# Reading an antibody interface with a Heteroderinae FH2 domain-containing protein

Let's begin with a lysine. It sits on a helix of our target, an FH2 domain-containing protein from Heteroderinae, and offers an antibody both a charged tip for pairing and a hydrocarbon stem for packing.

Here is the target: MFCCGLLDKSELPDHLASALPADVVASINTLLGNKSLSREQKAQQIDDILKTVPDEVLEKLPEPPHFAQLPTEVKDHLKQMRRDCKHKSIAEKKEAFKAYLGTLPPEQQAILMKEMK

And here is the starting antibody Fv: VH: EVQLVQSGAEVKKPGSSVKVSCKASGGIFRNFAFSWVRQAPGQGLEWMGAIIPYYDKTNYAQKFQGRVTITADESTSTAYMELSSLRSEDTAVYYCARELFPESGFDYWGQGTLVTVSS VL: NFMLTQPHSVSESPGKTVTISCTRSSGSIDDNDVQWYQQRPGSAPTTVIYEDWGRPSGVPDRFSGSIDSSSNSASLTISGLKTEDEADYYCQSYDDSTKYVVFGGGTKLTVL

Backbone model:
């Protein structure tokens, strides 16, 4: 789950909104605009929505701008990790992601952390 | 399992130097940043500086600039902090702490090393 | 350079909820992630919250972190308070201009 930077926005960026089902986009945008929800509550509810999206749809989302600098094996590992962790808690997903980052050189860590924030 | 194991307690005289070690296990040592944080008796946490072994790049808090040297040895997965020109005010527990990279916060802490500076 | 200000002490009864504040003196609390560390007497600190609200493996979900942009502060909330929660708590953030780690002054939590 790579949506922490989204939690500060009031709606999905156009490139993500155009690649997701319209009902999913509407639901996420409603959550992002809800000022009575904490960042943790928004993250949990967005994650619940994304669990309903087929993996093949999620895997076709546009890559973030700096992902071209990452090796293919890193991108493939992230794709598999998202599948393997889909139904785990947000806390477990964050821990798995940070554990994987520790196996990568610092410049690749920086690319991934930039895209998550 | 990630562990940060520090060298033992030291008693030092004013004007001398101390070098504390921090051996890291678990993870790829050079991929992390290592900070040194001290805590005087009854006081809070005070950041001294950090090293990123991958780049051999250090950053020192202004208060310690010129007295602290932080180094790393990748072959032994060990970070070191050396503090020179010791004074009684330097009596503290010295901790090493690991970050995934700078600005990410500390995920693991060493057990601490008491350094006592007295005549 | 900024400071992070915490109350010197807070207390509350077992089973209740306590909130520890961490106020940033200049610049925005939103500029950098806030971490929280627990330090029991005689022990090294351990991380209980990272990246504002993330929980490391093994930290119970009764520990939560939050940010309030309007008061320029972060908070650690501990619900279902237990006697083992009695400890010192430190918030921490990062100063982009100096690249320094900044700690709050620490808060002693007493569980009565």
């Amino acid at each position: 789950m790579f949506c922490c930077g989204l939690l500060d926005k009031s709606e999905l960026p156009d490139h993500l909104a155009s690649a997701l089902p319209a009902d999913v986009v509407a639901s996420i945008n409603t959550l992002l605009g809800n000022k009575s929800l904490s960042r943790e509550q928004k993250a949990q509810q967005i994650d619940d929505i994304l669990k309903t999206v087929p993996d093949e749809v999620l895997e076709k989302l546009p890559e973030p701008p700096h992902f071209a600098q990452l090796p293919t094996e890193v991108k493939d590992h992230l794709k598999q990790m998202r599948r393997d962790c889909k139904h785990k808690s947000i806390a477990e997903k964050k821990e798995a992601f940070k554990a994987y980052l520790g196996t990568l050189p610092p410049e690749q860590q920086a690319i991934l952390m930039k895209e998550m924030k | 399992e990630v562990q940060l194991v520090q060298s033992g307690a030291e008693v030092k005289k004013p004007g001398s130097s101390v070098k504390v070690s921090c051996k890291a296990s678990g993870g790829i040592f050079r991929n992390f940043a290592f900070s040194w944080v001290r805590q005087a008796p009854g006081q809070g946490l005070e950041w001294m500086g950090a090293i990123i072994p991958y780049y051999d790049k250090t950053n020192y808090a202004q208060k310690f600039q010129g007295r602290v040297t932080i180094t790393a040895d990748e072959s032994t997965s060990t970070a070191y902090m050396e503090l020179s020109s010791l004074r009684s005010e330097d009596t503290a527990v010295y901790y090493c702490a690991r970050e995934l990279f700078p600005e990410s916060g500390f995920d693991y802490w060493g057990q601490g090393t008491l350094v006592t500076v007295s005549s | 350079n900024f400071m992070l200000t915490q109350p010197h002490s807070v207390s509350e009864s077992p089973g209740k909820t306590v909130t520890i504040s961490c106020t940033r003196s200049s610049g925005s609390i939103d500029d950098n992630d806030v971490q929280w560390y627990q330090q029991r007497p005689g022990s090294a600190p351990t991380t209980v919250i990272y990246e504002d609200w993330g929980r490391p493996s093994g930290v119970p979900d009764r520990f939560s972190g939050s940010i309030d942009s309007s008061s320029n502060s972060a908070s650690l909330t501990i619900s279902g308070l237990k006697t083992e929660d009695e400890a010192d708590y430190y918030c921490q953030s990062y100063d982009d201009s100096t690249k320094y780690v900044v700690f709050g002054g620490g808060t002693k939590l007493t569980v009565l």

HC and LC mark the antibody's heavy and light chains, each numbered sequentially. Every structure and every effect on binding here is computed rather than measured.

Our lysine is target K94, and it meets LC Y50, E51 and W53. The heavy chain, meanwhile, rests HC Y54 on the target's proline pair, P105 and P106. We compare each mutant with the working design, the best so far.

## CDR-H3 and the light-chain loops

We start with HC E99S + LC D30G, and predicted affinity holds about level. Neither position keeps a steady contact with the target, before or after, which may be why these acids are dispensable. The starting antibody remains our working design.

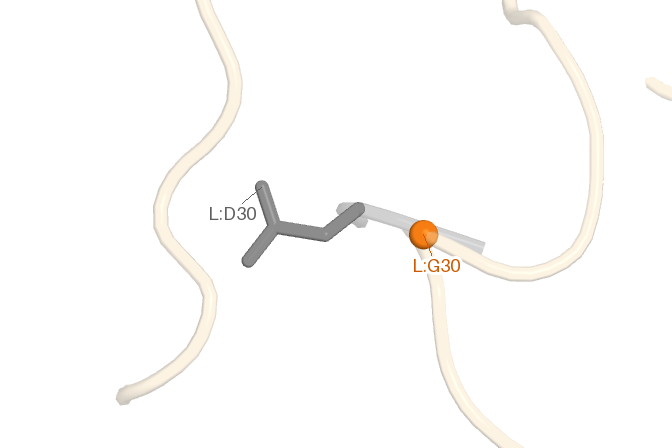
LC D30G, with the old side chain gray and the new one orange; target residues, blue in other close-ups, are too distant to be drawn. The close-ups each come from a single predicted structure, whose polar contacts are dashed; some don't hold up in repeat predictions, and the text doesn't count them.

HC F101A + LC P56F is predicted to be tolerated. In CDR-H3, the alanine trades a glancing contact with target Q109 for packing against M113, while LC position 56 brushes target K98 instead of E95. A hydrogen bond to target E95 is lost at LC Y50 and gained at LC S57, and salt bridges to target K94 and R39 disappear. We keep neither mutation.

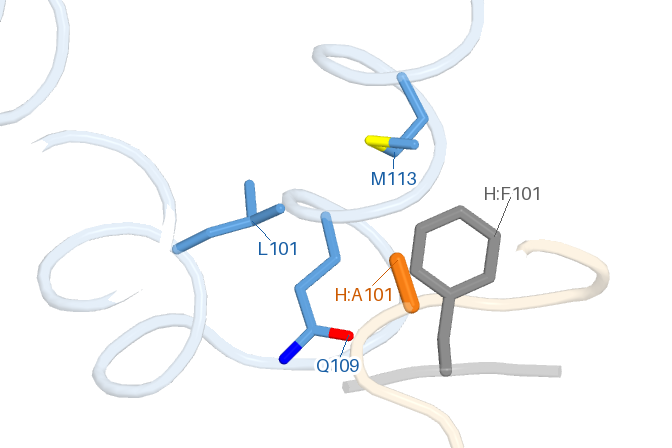
HC F101A beside target L101, Q109 and M113.

With LC W53F + P56F, predicted affinity falls sharply. The original CDR-L2 tryptophan lies against target E40, A43, I90 and K94, but the mutant cannot be placed reliably. Shrinking that ring while replacing a nearby proline may unsettle the loop, though we cannot blame either mutation alone.

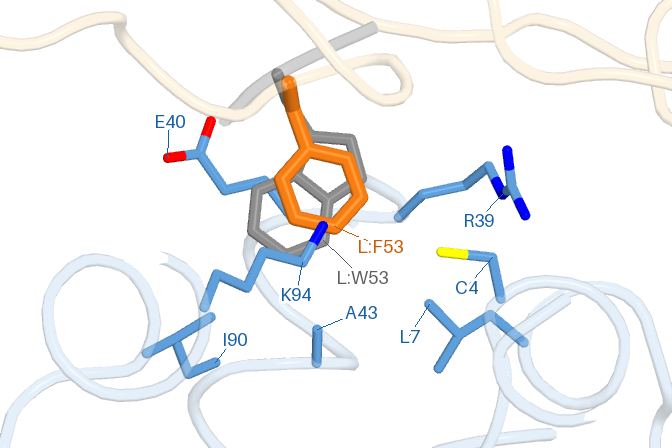
LC W53F among target residues including E40, A43, I90 and K94.

HC S104T + LC R55K leaves predicted affinity essentially unchanged. The threonine grazes target K98, as the serine does, and also M113. The lysine gives up the arginine's salt bridge to target E40, and LC D52 loses its bridge to target R39. These charge pairs appear negotiable, but we have no gain to carry forward.

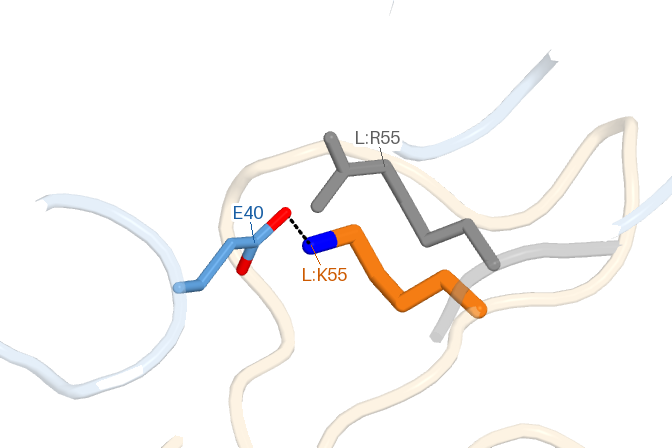
LC R55K next to target E40.

## CDR-L2 and the loops around the proline pair

HC Y55H + LC G54E is predicted to be severely damaging. In the working design, the tyrosine leans on target P106 and the glycine just reaches K94; the mutant has no dependable bound arrangement. Histidine may cover proline less well, or glutamate may strain a loop shaped around glycine, despite the lysine nearby.

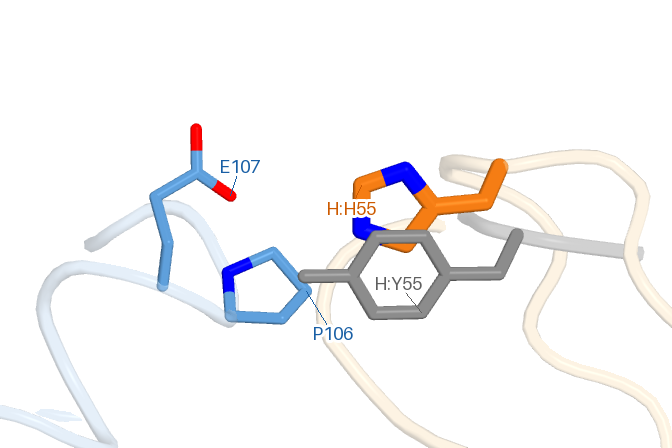
HC Y55H beside target P106 and E107.

LC P56T is expected to reduce affinity. The proline's own contact, with target E95, is marginal, and the threonine makes no steady one. But look at the neighbours: LC Y50 loses its hydrogen bond to target E95 and its packing with K98, LC E51 loses its bridge to target K94, and LC W53 picks up target F97 and M113. Position 56 probably influences how the whole loop sits.

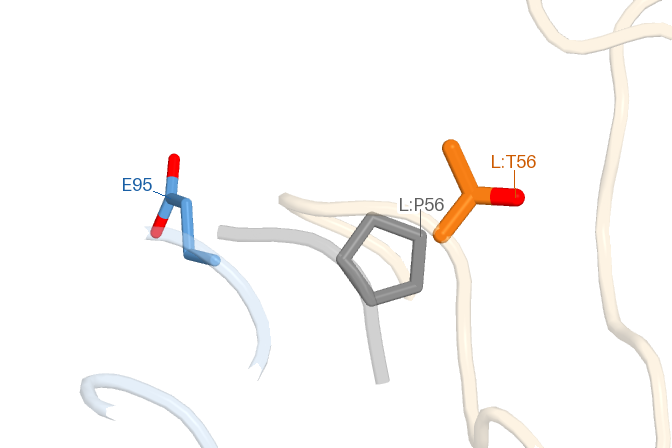
LC P56T near target E95.

For HC N31P + LC S57Y, predicted affinity falls steeply. The CDR-H1 asparagine hydrogen-bonds to the backbone of target G102 and L104, and its own backbone bonds to Q109; the serine's backbone bonds to target E95. We have no trustworthy mutant complex. Proline lacks both the side-chain amide and the backbone NH, a plausible cause, although the bulky tyrosine may contribute.

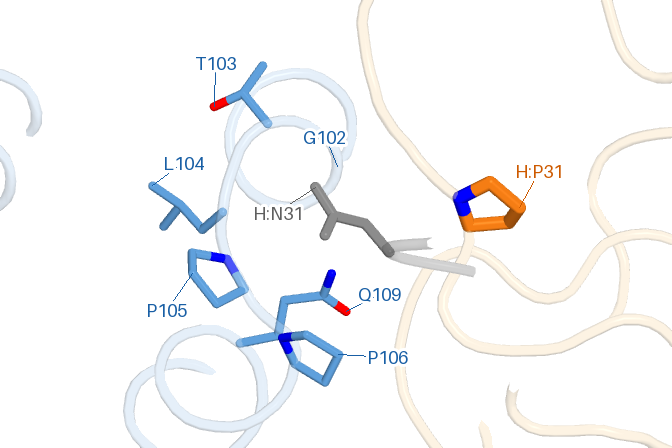
HC N31P, overlaid on the working design's pose, with target residues including G102, L104 and Q109.

HC Y54R is expected to reduce affinity greatly. This CDR-H2 tyrosine covers target P105 and P106, and with arginine the binding geometry becomes uncertain. Aromatic faces stack well against proline rings, and a flexible, charged side chain is probably a poor substitute.

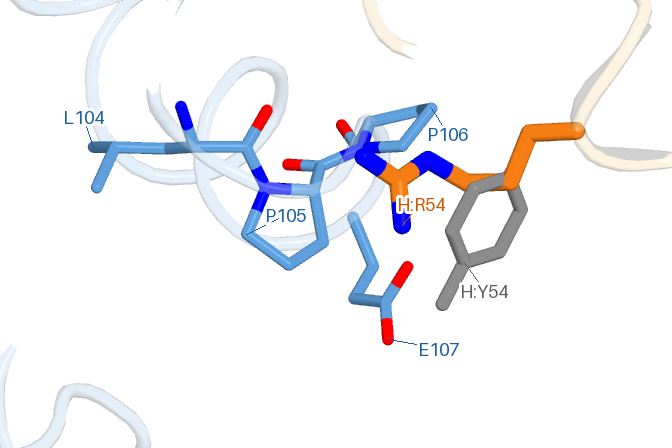
HC Y54R, overlaid on the working design's pose, with target L104, P105, P106 and E107.

HC Y54E is predicted to be highly damaging too. The ring over the target's prolines is gone, and again no reliable placement emerges. Since opposite charges fare alike, the likelier problem is the loss of a broad, uncharged packing surface.

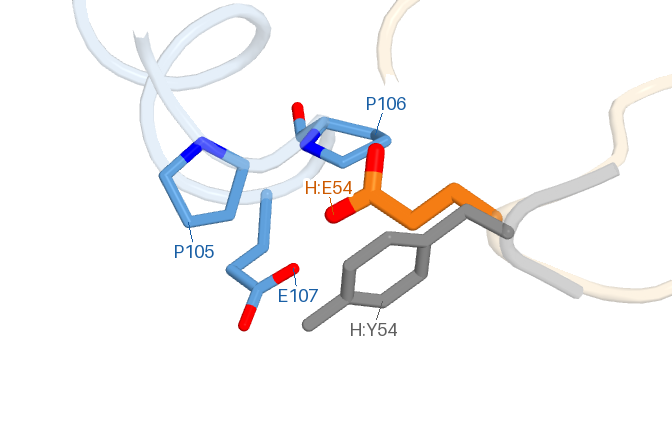
HC Y54E, overlaid on the working design's pose, with target P105, P106 and E107.

## CDR-H3 and its neighbours

Now take HC I52L + S104G: predicted affinity rises. The leucine reaches target P106, where the isoleucine has no lasting contact. The glycine replaces serine's faint touch on target K98 with a backbone hydrogen bond, perhaps by letting CDR-H3 bend closer. Elsewhere, LC E51 adds packing against target K94, and LC D30 bridges to target R39 while nearing the like-charged D8. Either mutation could be responsible, and both enter the working design.

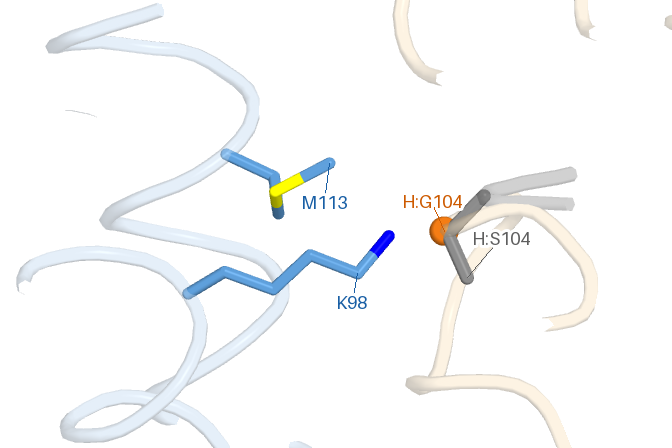
HC S104G with target K98 and M113.

HC F101I + LC E51N is expected to reduce affinity substantially. The phenylalanine now rests on target P106, with a backbone hydrogen bond to Q109; isoleucine instead lies against Q109 and M113 without that bond. The asparagine surrenders glutamate's packing and salt bridge with target K94, merely skimming M113. HC L100 also loses target L101, and LC D30 its bridge to target R39. Lost charge pairing and a shifted CDR-H3 are both plausible causes.

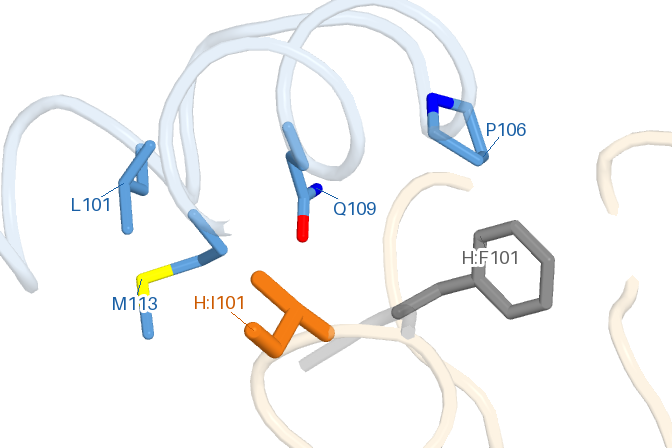
HC F101I among target L101, P106, Q109 and M113.

LC W53Y is predicted to be tolerated. Tyrosine settles against target R39 in place of tryptophan's spread across E40, A43, I90 and K94, and the recently gained contacts of LC D30 and E51 lapse. The contacts don't explain why this costs so little. We keep tryptophan.

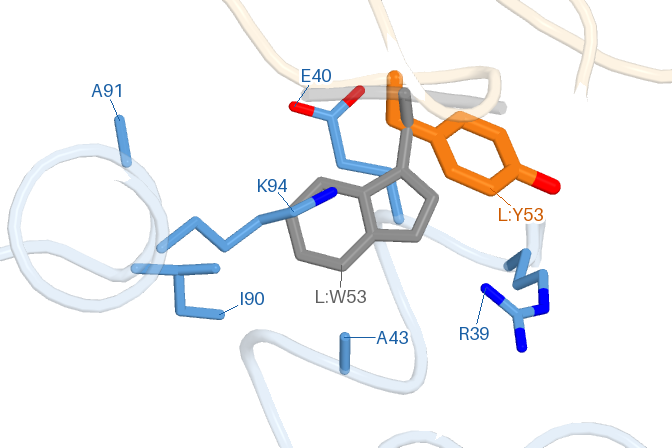
LC W53Y with target residues including R39, E40, A43 and K94.

HC F101A + LC D30Q is predicted to be advantageous. Alanine preserves the packing with target P106 and the backbone bond to Q109, so the ring seems unnecessary, and HC P102 gains contact with target Q109. Glutamine forfeits the bridge to target R39 but removes a negative charge near D8. We cannot divide the credit, especially as the earlier pairing of HC F101A shows no gain. Both mutations go forward.

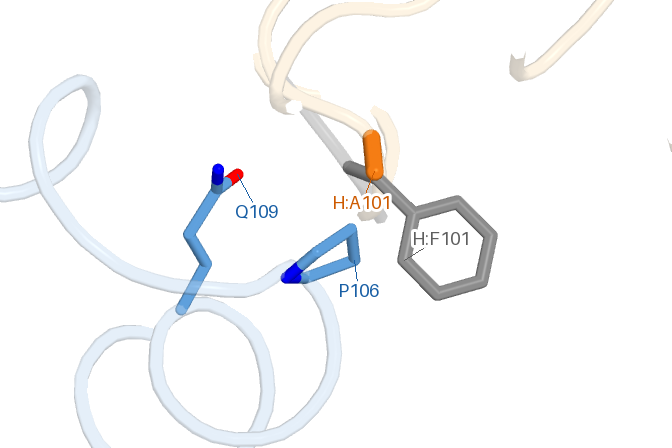
HC F101A beside target P106 and Q109.

## CDR-L2 and the charged helices

With LC Q30D + W53F, predicted affinity barely moves. Aspartate restores both the attraction to target R39 and the repulsion near D8, which may offset each other. Phenylalanine keeps most of tryptophan's partners, exchanging target I90 for L7, while LC E51 loses its packing against target K94. So the smaller ring is acceptable in this setting, with LC P56 intact. The working design stands.

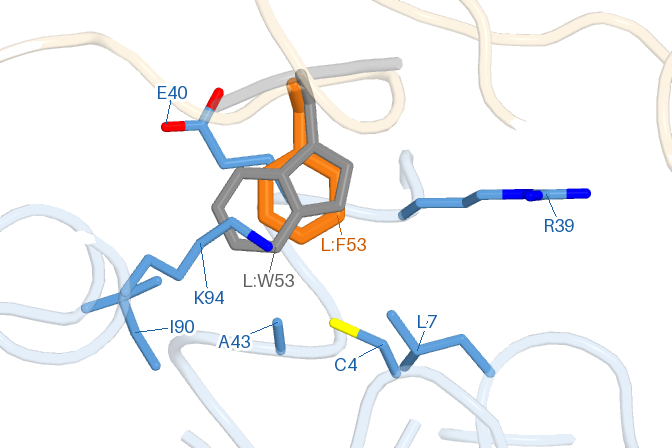
LC W53F among target residues including L7, R39, E40, A43 and K94.

HC Y54G + LC R55K is predicted to be strongly damaging. It removes the ring on target P105 and P106 and replaces the arginine paired with E40, leaving no credible complex to inspect. Because LC R55K is tolerated in an earlier pair, and other replacements of HC Y54 fare badly alone, suspicion falls mainly on the glycine.

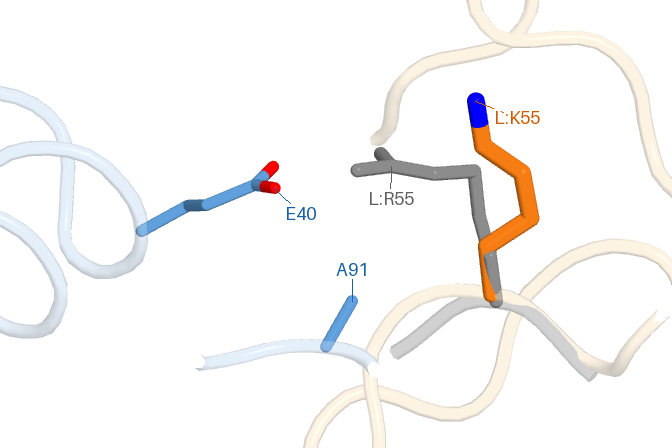
LC R55K, overlaid on the working design's pose, with target E40 and A91.

LC G54P is expected to enhance affinity. Where glycine hardly reaches target K94, proline sits against it. Its ring plausibly suits the lysine's hydrocarbon stem and may also stiffen CDR-L2. The gain comes even though LC Y50 lets go of target K94 and E95, and we keep the proline.

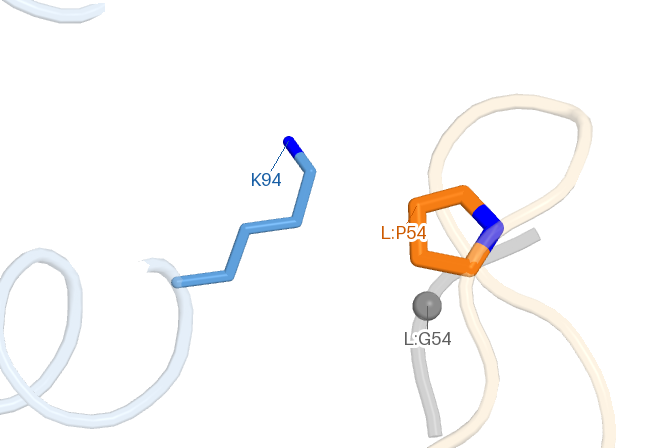
LC G54P next to target K94.

## The assembled interface

The best design overall carries HC I52L + F101A + S104G and LC D30Q + G54P. Its predicted affinity is far above the starting antibody's, and its interface is modelled with confidence.

Here is its sequence: VH: EVQLVQSGAEVKKPGSSVKVSCKASGGIFRNFAFSWVRQAPGQGLEWMGAILPYYDKTNYAQKFQGRVTITADESTSTAYMELSSLRSEDTAVYYCARELAPEGGFDYWGQGTLVTVSS VL: NFMLTQPHSVSESPGKTVTISCTRSSGSIQDNDVQWYQQRPGSAPTTVIYEDWPRPSGVPDRFSGSIDSSSNSASLTISGLKTEDEADYYCQSYDDSTKYVVFGGGTKLTVL

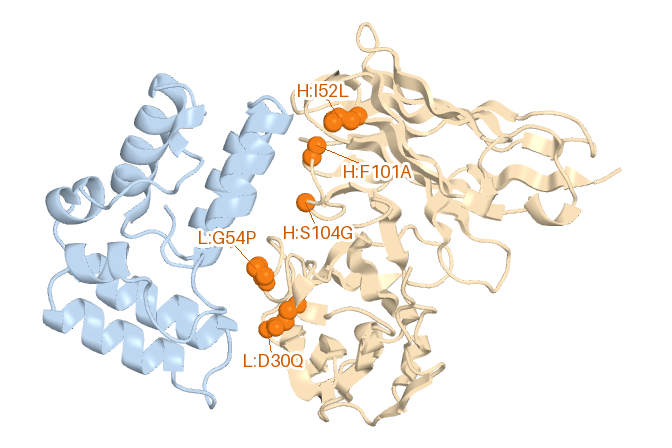
The whole final complex, with the target pale blue, the antibody pale orange and side chains that differ from the start as orange spheres.

So what does this target want? Around target P105 and P106, the predictions favor aromatic and nonpolar cover, most clearly from HC Y54, with HC Y55 and L52 alongside. HC N31 supplies an amide for the adjacent target backbone. In CDR-H3, HC L100 lies against target K98 and L101, and small residues at HC 101 and 104 are favored, though each arrives with a partner mutation.

On the charged helices, the favored arrangement pairs acidic LC E51 with target K94 and K98, beside an aromatic ring at LC 53 and proline at LC 54. LC D33, D52 and R55 add salt bridges to target K117, R39 and E40, respectively.

The predictions argue against stripping the ring from HC Y54 or putting threonine at LC 56. On the weaker evidence of paired mutations, they also discourage proline at HC 31, neutralizing LC E51 and placing an acid at LC 54. For our opening lysine, they favor an acid at its tip and rings along its stem.